Interviewer: The target is a bacteriophage protein from Cupriavidus: MTPGAVTSEEAIFALISRFAGLPVVFANENGPRPPKPYIQLRVQAAQQFPLHRGAVDDAGEQPVTAHRDASVELQCFGQGAYDALDTLAQRLRMDDALAEAEALDLAVFDIGKVSQLPVLRDASTYEPRGVLELGIRYAVTLVQSVGVIEKLTINSKLVNGAVRVLPFDLSVP

The starting nanobody, numbered sequentially along its chain, is: QVQLQESGGGLVQAGGSLRLSCAASGSDLSNYPIGWYRQAPGKQREFVAISRSGLGFYAGSVKGRFTISRDNAKNTVYLQMNSLEPEDTAVYYCNVLVNGIDYWGQGTQVTVSA

Structure prediction before any mutation:
Amino acid sequence: MTPGAVTSEEAIFALISRFAGLPVVFANENGPRPPKPYIQLRVQAAQQFPLHRGAVDDAGEQPVTAHRDASVELQCFGQGAYDALDTLAQRLRMDDALAEAEALDLAVFDIGKVSQLPVLRDASTYEPRGVLELGIRYAVTLVQSVGVIEKLTINSKLVNGAVRVLPFDLSVP
Amino acid sequence: QVQLQESGGGLVQAGGSLRLSCAASGSDLSNYPIGWYRQAPGKQREFVAISRSGLGFYAGSVKGRFTISRDNAKNTVYLQMNSLEPEDTAVYYCNVLVNGIDYWGQGTQVTVSA
């Protein structure tokens, strides 16, 4: 789980819930489940990309951003599970969903096929279950404080594995 | 079946505040996010804020100025709008998607004068 009071996982949850048409819960959420049909949401993996360093502001604060590509698994339980996920997959491609995802700093870059994977509830009863996997990209920005160097005697010494000071790299944002 | 009724709009000077309410009825909506959208004349309706599980999420243009909150006992969602700007002038709608049907309120006009 990434740090923060409102995480990218929660933003993904809000987006999917908006367009699901059914109750959505986190797969690992404690508490009572809503009545079927409902959707479980799980963020399974997040591949992290290289850092992007933004401009240093007047206070010496620098935003440092990295994108992640998360695999998001949706499981829908109950009657109509396949149709619900199939409809959701289409809704997520429509202009209003794309605009809302962008407003939440999310990009749904992959929408998989919907699978019907019924689960055996007891010896003789199958429960309908659908599965849909999404690829969702988001960014996390952390702020770092960088030293403000107003005057420095510069040398040409390189320090392996430590702080690096380049000649003529004097900056006060 | 689901009915949404917005209220609280009006005329306010720039820098002022308004609080919008969206009263929902006709179904148990506790497991569904309820959101605010707005439409200015000649523009497409745009996302403003959405509330789910006690958390609020906002479009960038209103972040820090607007706060969404929800009272499940009253089945009501609020949008507190502070530091209003003329660009916030629009009809504000609330929305919920339930069982494949998007429900919208009738809207409440917000006008912010310079």

Designer: All structures and binding outcomes here are computed, not measured.

Interviewer: The binder's Y32, in CDR1, rests against target L22 and P23. Is Y32→R an improvement or a regression?

Designer: A large predicted regression. No reliable pose emerges, so I can only infer that charged arginine suits this nonpolar patch less than tyrosine does.

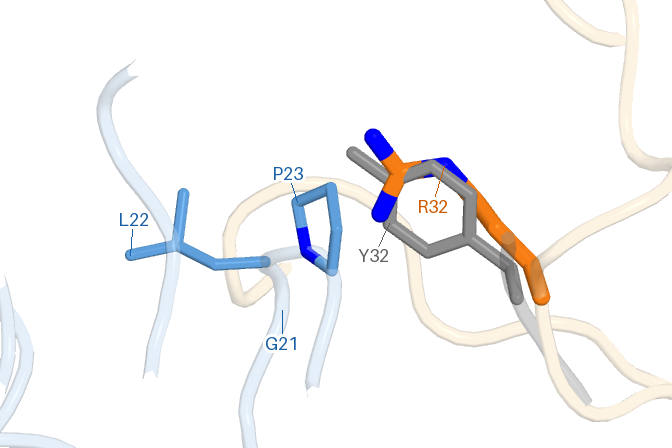
Y32→R overlaid on the parent's pose near target G21, L22 and P23, with the old side chain gray, the new one orange and target residues blue. Dashes in these pictures mark polar contacts in a single prediction; the text goes by what most predictions agree on, which may be fewer bonds.

Interviewer: L55 in CDR2 touches target E10. How would you classify L55→N?

Designer: Detrimental to predicted affinity. The variant's placement is uncertain, but leucine may cover the glutamate's carbon stem better than polar asparagine can.

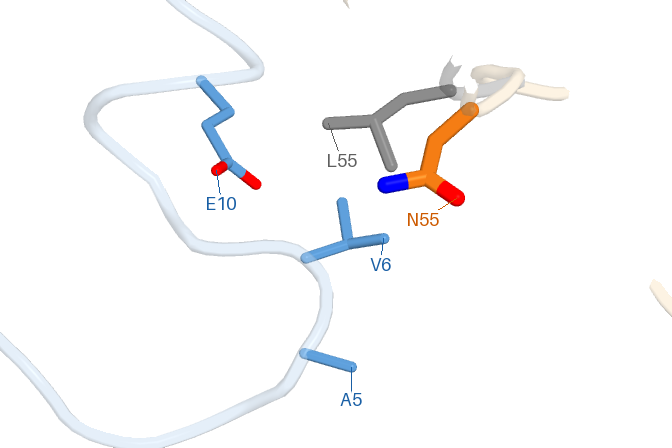
L55→N overlaid on the parent's pose near target A5, V6 and E10.

Interviewer: L97 in CDR3 meets target F19, G21 and R91. If built, would L97→I beat the parent sequence?

Designer: Probably not; it is predicted to fall short. Isoleucine keeps G21 but trades F19 and R91 for target R18, and packing changes at binder Y37, F47 and L55. Branching nearer the backbone may fit poorly here.

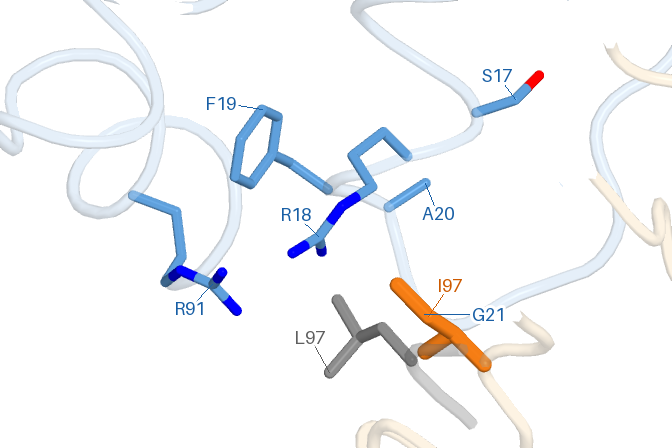
L97→I beside target R18, F19, G21 and R91.

Interviewer: R52 in CDR2 lies against target F13 and hydrogen-bonds to the backbone of target V24. What does R52→Y do to the bound state?

Designer: Its modelled stability is about the same, so arginine stays. Tyrosine preserves those interactions and also touches target S17, suggesting that the charge is dispensable.

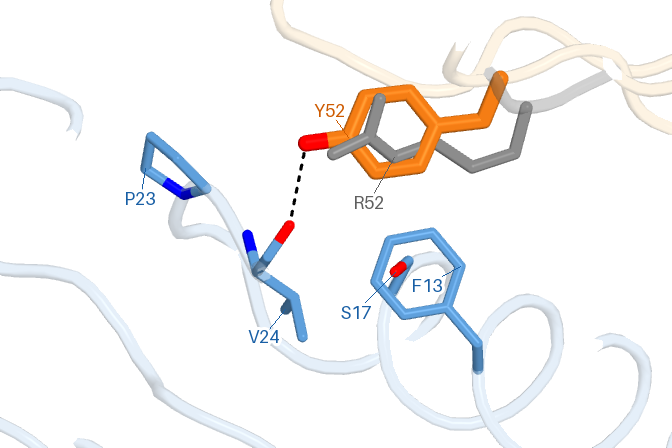
R52→Y beside target F13, S17 and V24.

Interviewer: Back to Y32, against target L22 and P23. Is Y32→H better or worse?

Designer: Far worse in the prediction, with no dependable pose. Histidine's smaller, more polar ring may be unable to replace tyrosine's packing.

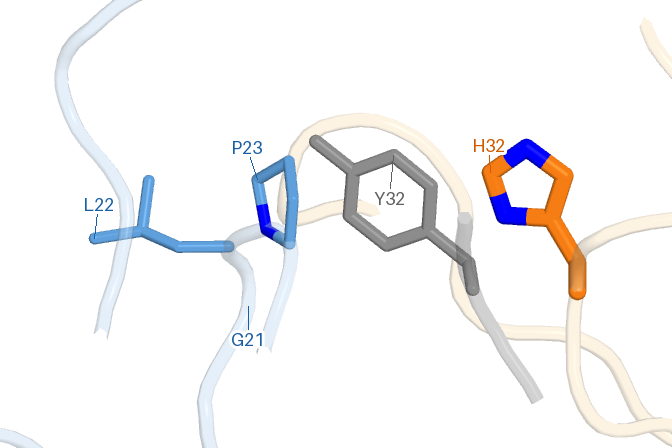
Y32→H near target G21, L22 and P23.

Interviewer: N31 in CDR1 touches target P23. Is N31→Y enhancing, neutral or detrimental?

Designer: Enhancing for predicted affinity, so it enters the parent sequence. Tyrosine keeps P23 and reaches target P34. Aromatic rings pack well against prolines, which may outweigh binder F57 losing target V6 and binder G100 losing its backbone hydrogen bond to target R91.

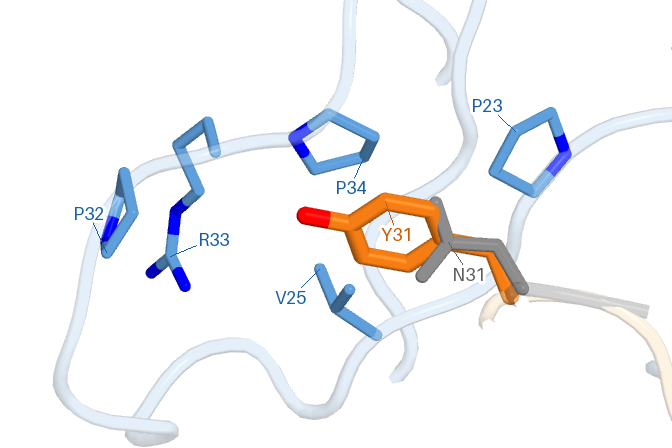
N31→Y beside target P23, V25 and P34.

Interviewer: P33 in CDR1 now sits against target S17. Would P33→A outperform this new parent sequence?

Designer: Most likely, according to the prediction, and it is carried forward. Alanine retains S17, which binder R52 now touches too. Removing proline's ring may let the neighbouring loops settle more comfortably.

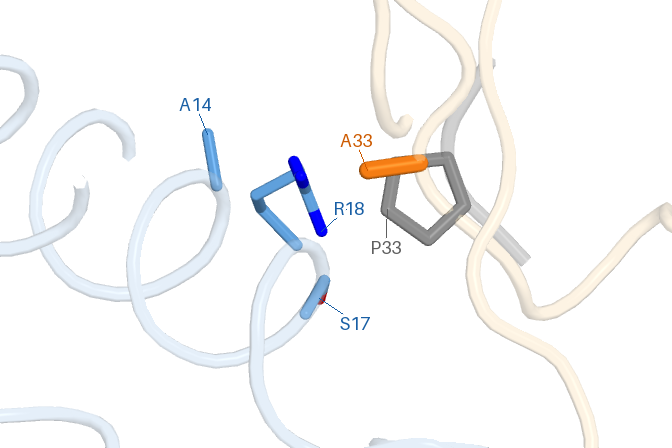
P33→A beside target A14, S17 and R18.

Interviewer: With those edits in place, Y32 still contacts target L22 and P23. How does Y32→R affect the bound state here?

Designer: It is predicted to be strongly destabilised. Arginine keeps those neighbours and hydrogen-bonds to the backbone of target G21, while binder K63 loses a salt bridge to target D105. The contacts hardly explain so large a drop, though tyrosine's broad ring may simply fit better.

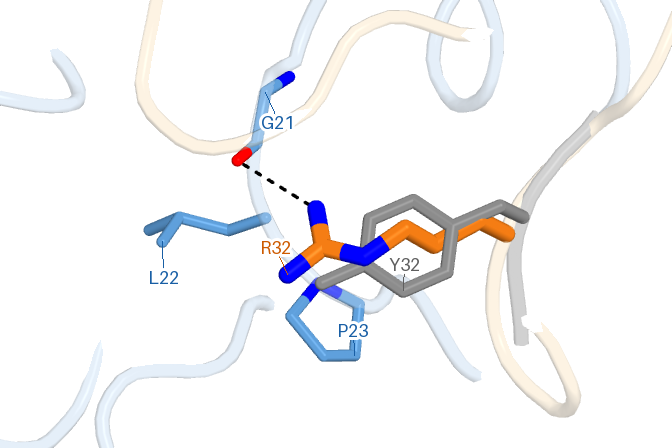
Y32→R beside target G21, L22 and P23.

Interviewer: G100 in CDR3 only grazes target G21. Is G100→A a gain or a loss?

Designer: Neither; predicted binding is on par, and glycine stays. Alanine also just brushes G21, so its methyl group apparently adds little.

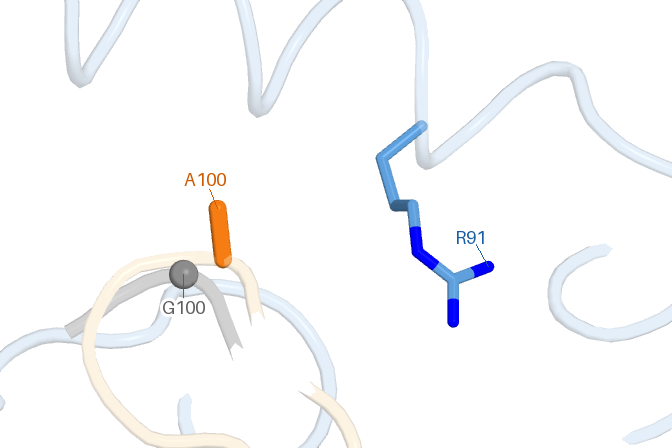
G100→A near target R91.

Interviewer: How would you classify G100→P, at that same glycine beside target G21?

Designer: Enhancing for computed affinity, and it joins the parent sequence. Proline scarcely reaches target R91, but binder N99 gains packing against G21 and hydrogen bonds to R91 and the backbone of target A20. Proline's restricted backbone probably holds the loop in a shape that helps its neighbour.

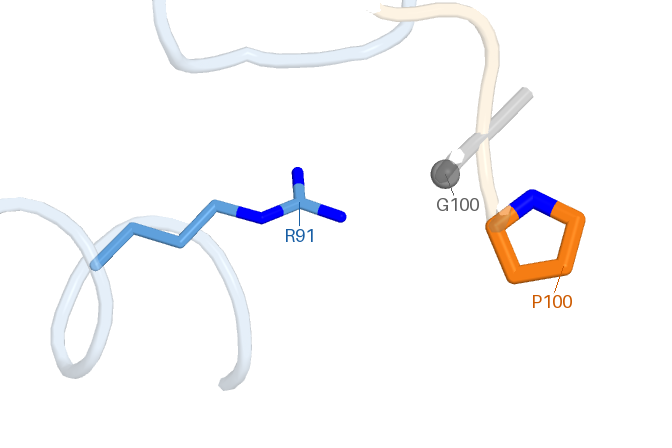
G100→P near target R91.

Interviewer: L97 still lies against target F19, G21 and R91. Would L97→R bind better?

Designer: No, it is expected to bind less well. Arginine keeps those contacts but puts a positive charge near R91. Binder N99 loses its hydrogen bond to R91, although binder D102 gains a salt bridge there. Repulsion is a plausible cause.

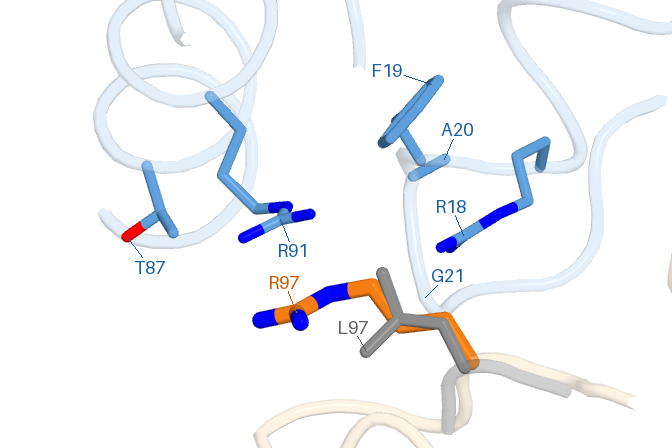
L97→R beside target F19, G21 and R91.

Interviewer: R52 now contacts target F13, S17 and the V24 backbone. What is the impact of R52→N on the complex?

Designer: Predicted stability hardly changes, so the edit is not kept. Asparagine gives up V24 but retains F13 and hydrogen-bonds to S17, while binder S53 settles against F13. These exchanges may cancel out.

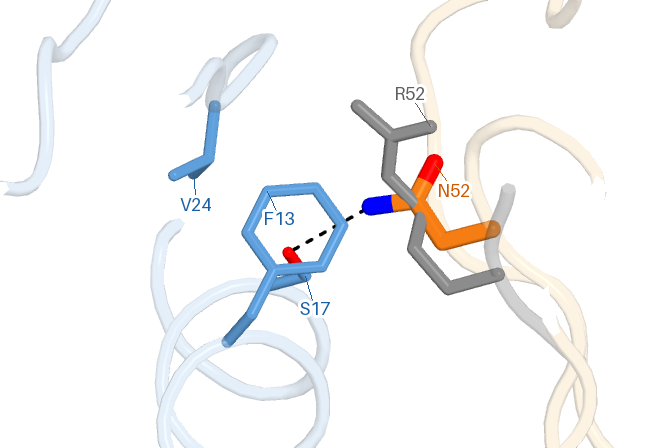
R52→N beside target F13, S17 and V24.

Interviewer: N95 in CDR3 hydrogen-bonds to target R18. Is N95→K an improvement or a regression?

Designer: A severe regression in predicted binding. Lysine finds no lasting partner and the pose shifts. Binder Y31 leaves target P23, V25 and P34, while binder R52 picks up target E10 and F26. A longer, positive side chain probably cannot sit beside R18.

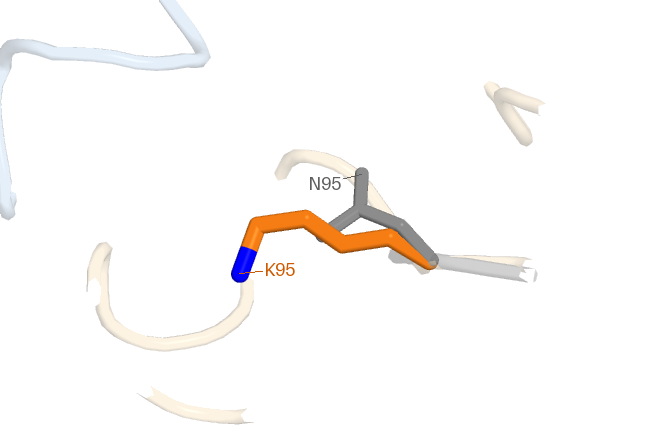
N95→K, with the parent binder overlaid on the variant's pose.

Interviewer: F57 in CDR2 nestles among target V6, E10, A11, A14 and L104. How do you rate F57→W?

Designer: Neutral for predicted affinity, so phenylalanine stays. Tryptophan gains target F13 and a hydrogen bond to the E10 backbone but loses V6 and L104, and binder R52 slips off target S17. The larger ring seems to gain about as much as it costs.

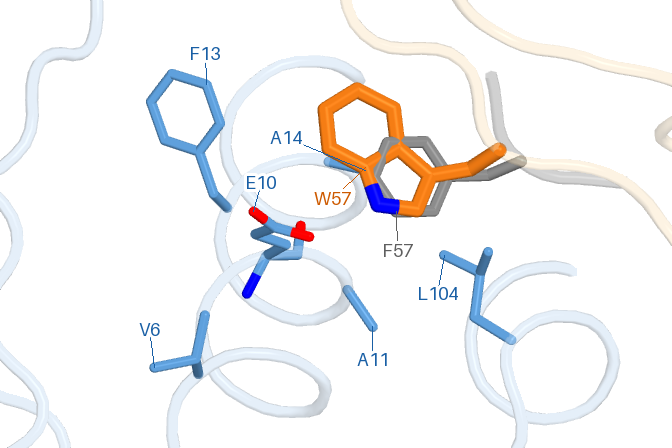
F57→W among target V6, E10, A11, F13, A14 and L104.

Interviewer: S53 in CDR2 lightly brushes target F13. Would S53→G beat the parent sequence?

Designer: Probably not; they are predicted to be even, and serine stays. Glycine makes no persistent contact, suggesting that the serine side chain contributes little.

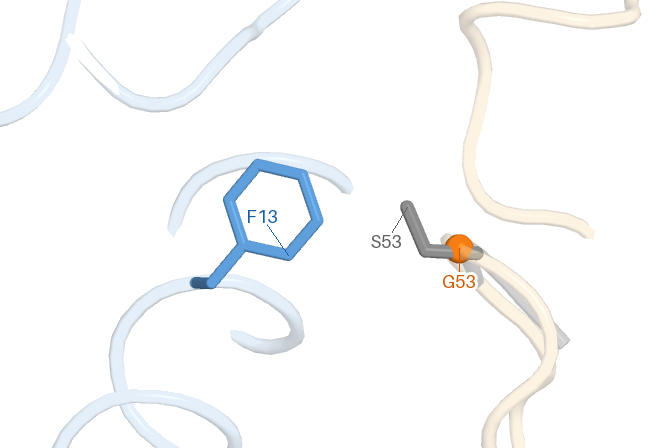
S53→G near target F13.

Interviewer: G56 in CDR2 is just within reach of target V6. How does G56→L affect the bound state?

Designer: It is about as stable in the model, so glycine stays. Leucine finds no regular target partner, which may be why its bulk is tolerated. Nearby, binder L55 gains target F13 while binder R52 loses target S17.

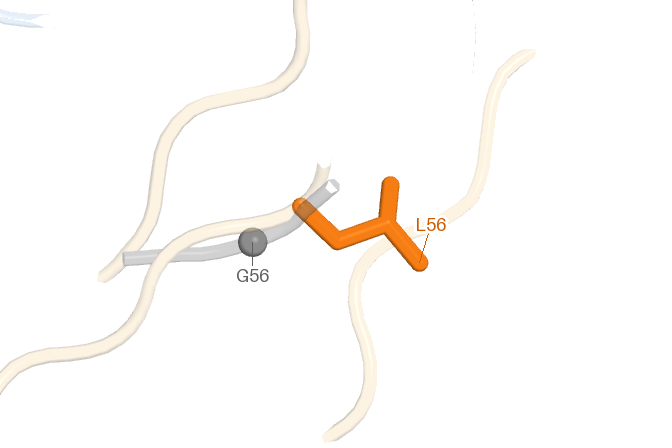
G56→L on the binder, with no target residue close enough to draw.

Interviewer: D102 in CDR3 forms a salt bridge with target R18. Does D102→Y help or hurt?

Designer: Neither; predicted binding is level, and aspartate stays. Tyrosine only skims target R18, F19, R91 and D96. Other contacts may offset the lost bridge, as binder A33 meets R18, and binder R52 touches target A14 and hydrogen-bonds to target S17.

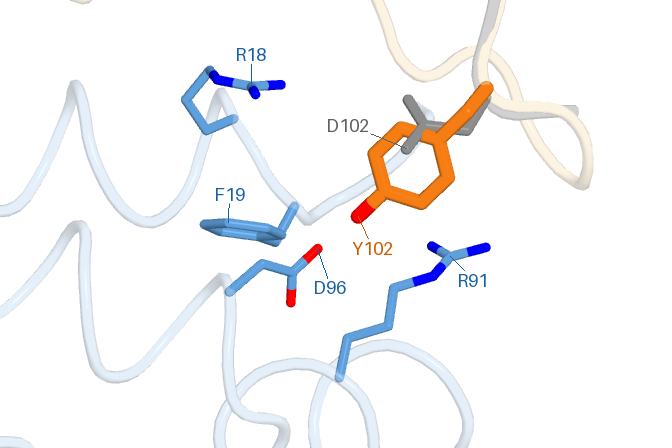
D102→Y near target R18, F19, R91 and D96.

Interviewer: Which design comes out best overall?

Designer: N31→Y/P33→A/G100→P, which has a confidently modelled interface and is predicted to bind far better than the starting nanobody: QVQLQESGGGLVQAGGSLRLSCAASGSDLSYYAIGWYRQAPGKQREFVAISRSGLGFYAGSVKGRFTISRDNAKNTVYLQMNSLEPEDTAVYYCNVLVNPIDYWGQGTQVTVSA

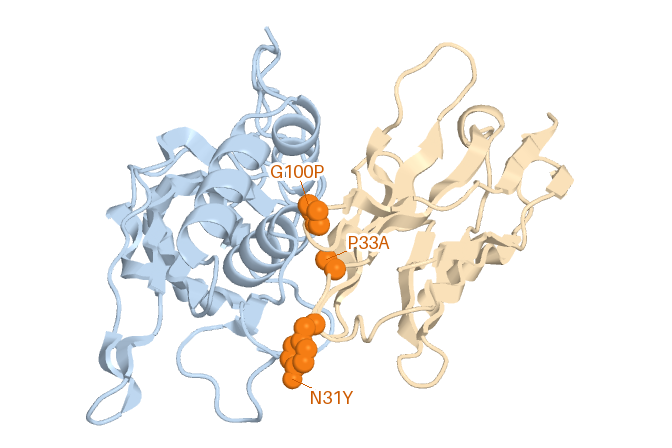
The final complex, with the target pale blue, the binder pale orange and the side chains of N31→Y/P33→A/G100→P as orange spheres.

Interviewer: What does this target want from a binder?

Designer: The predictions favor tyrosines at binder positions 31 and 32, covering the nonpolar surface of target L22, P23, V25 and P34. They favor leucine at 55 against target E10, and at 97 against target F19, G21 and R91. Alanine at 33 and proline at 100 seem to help indirectly, the proline by positioning binder N99 for hydrogen bonding.

Target R18 is held in the model by binder Y37, N95 and D102, although the D102 salt bridge is replaceable. Binder F47 and I50 add packing, but like Y37 and N99 they are never varied, so their preferences are unknown. Binder position 57 accepts phenylalanine or tryptophan against the target helix, and 52 accepts arginine, tyrosine or asparagine, each touching target F13 while making a hydrogen bond.

The predictions argue against arginine or histidine at binder position 32, asparagine at 55 and isoleucine at 97. They also disfavor positive side chains at 95 and 97, which face the target's own R18 and R91.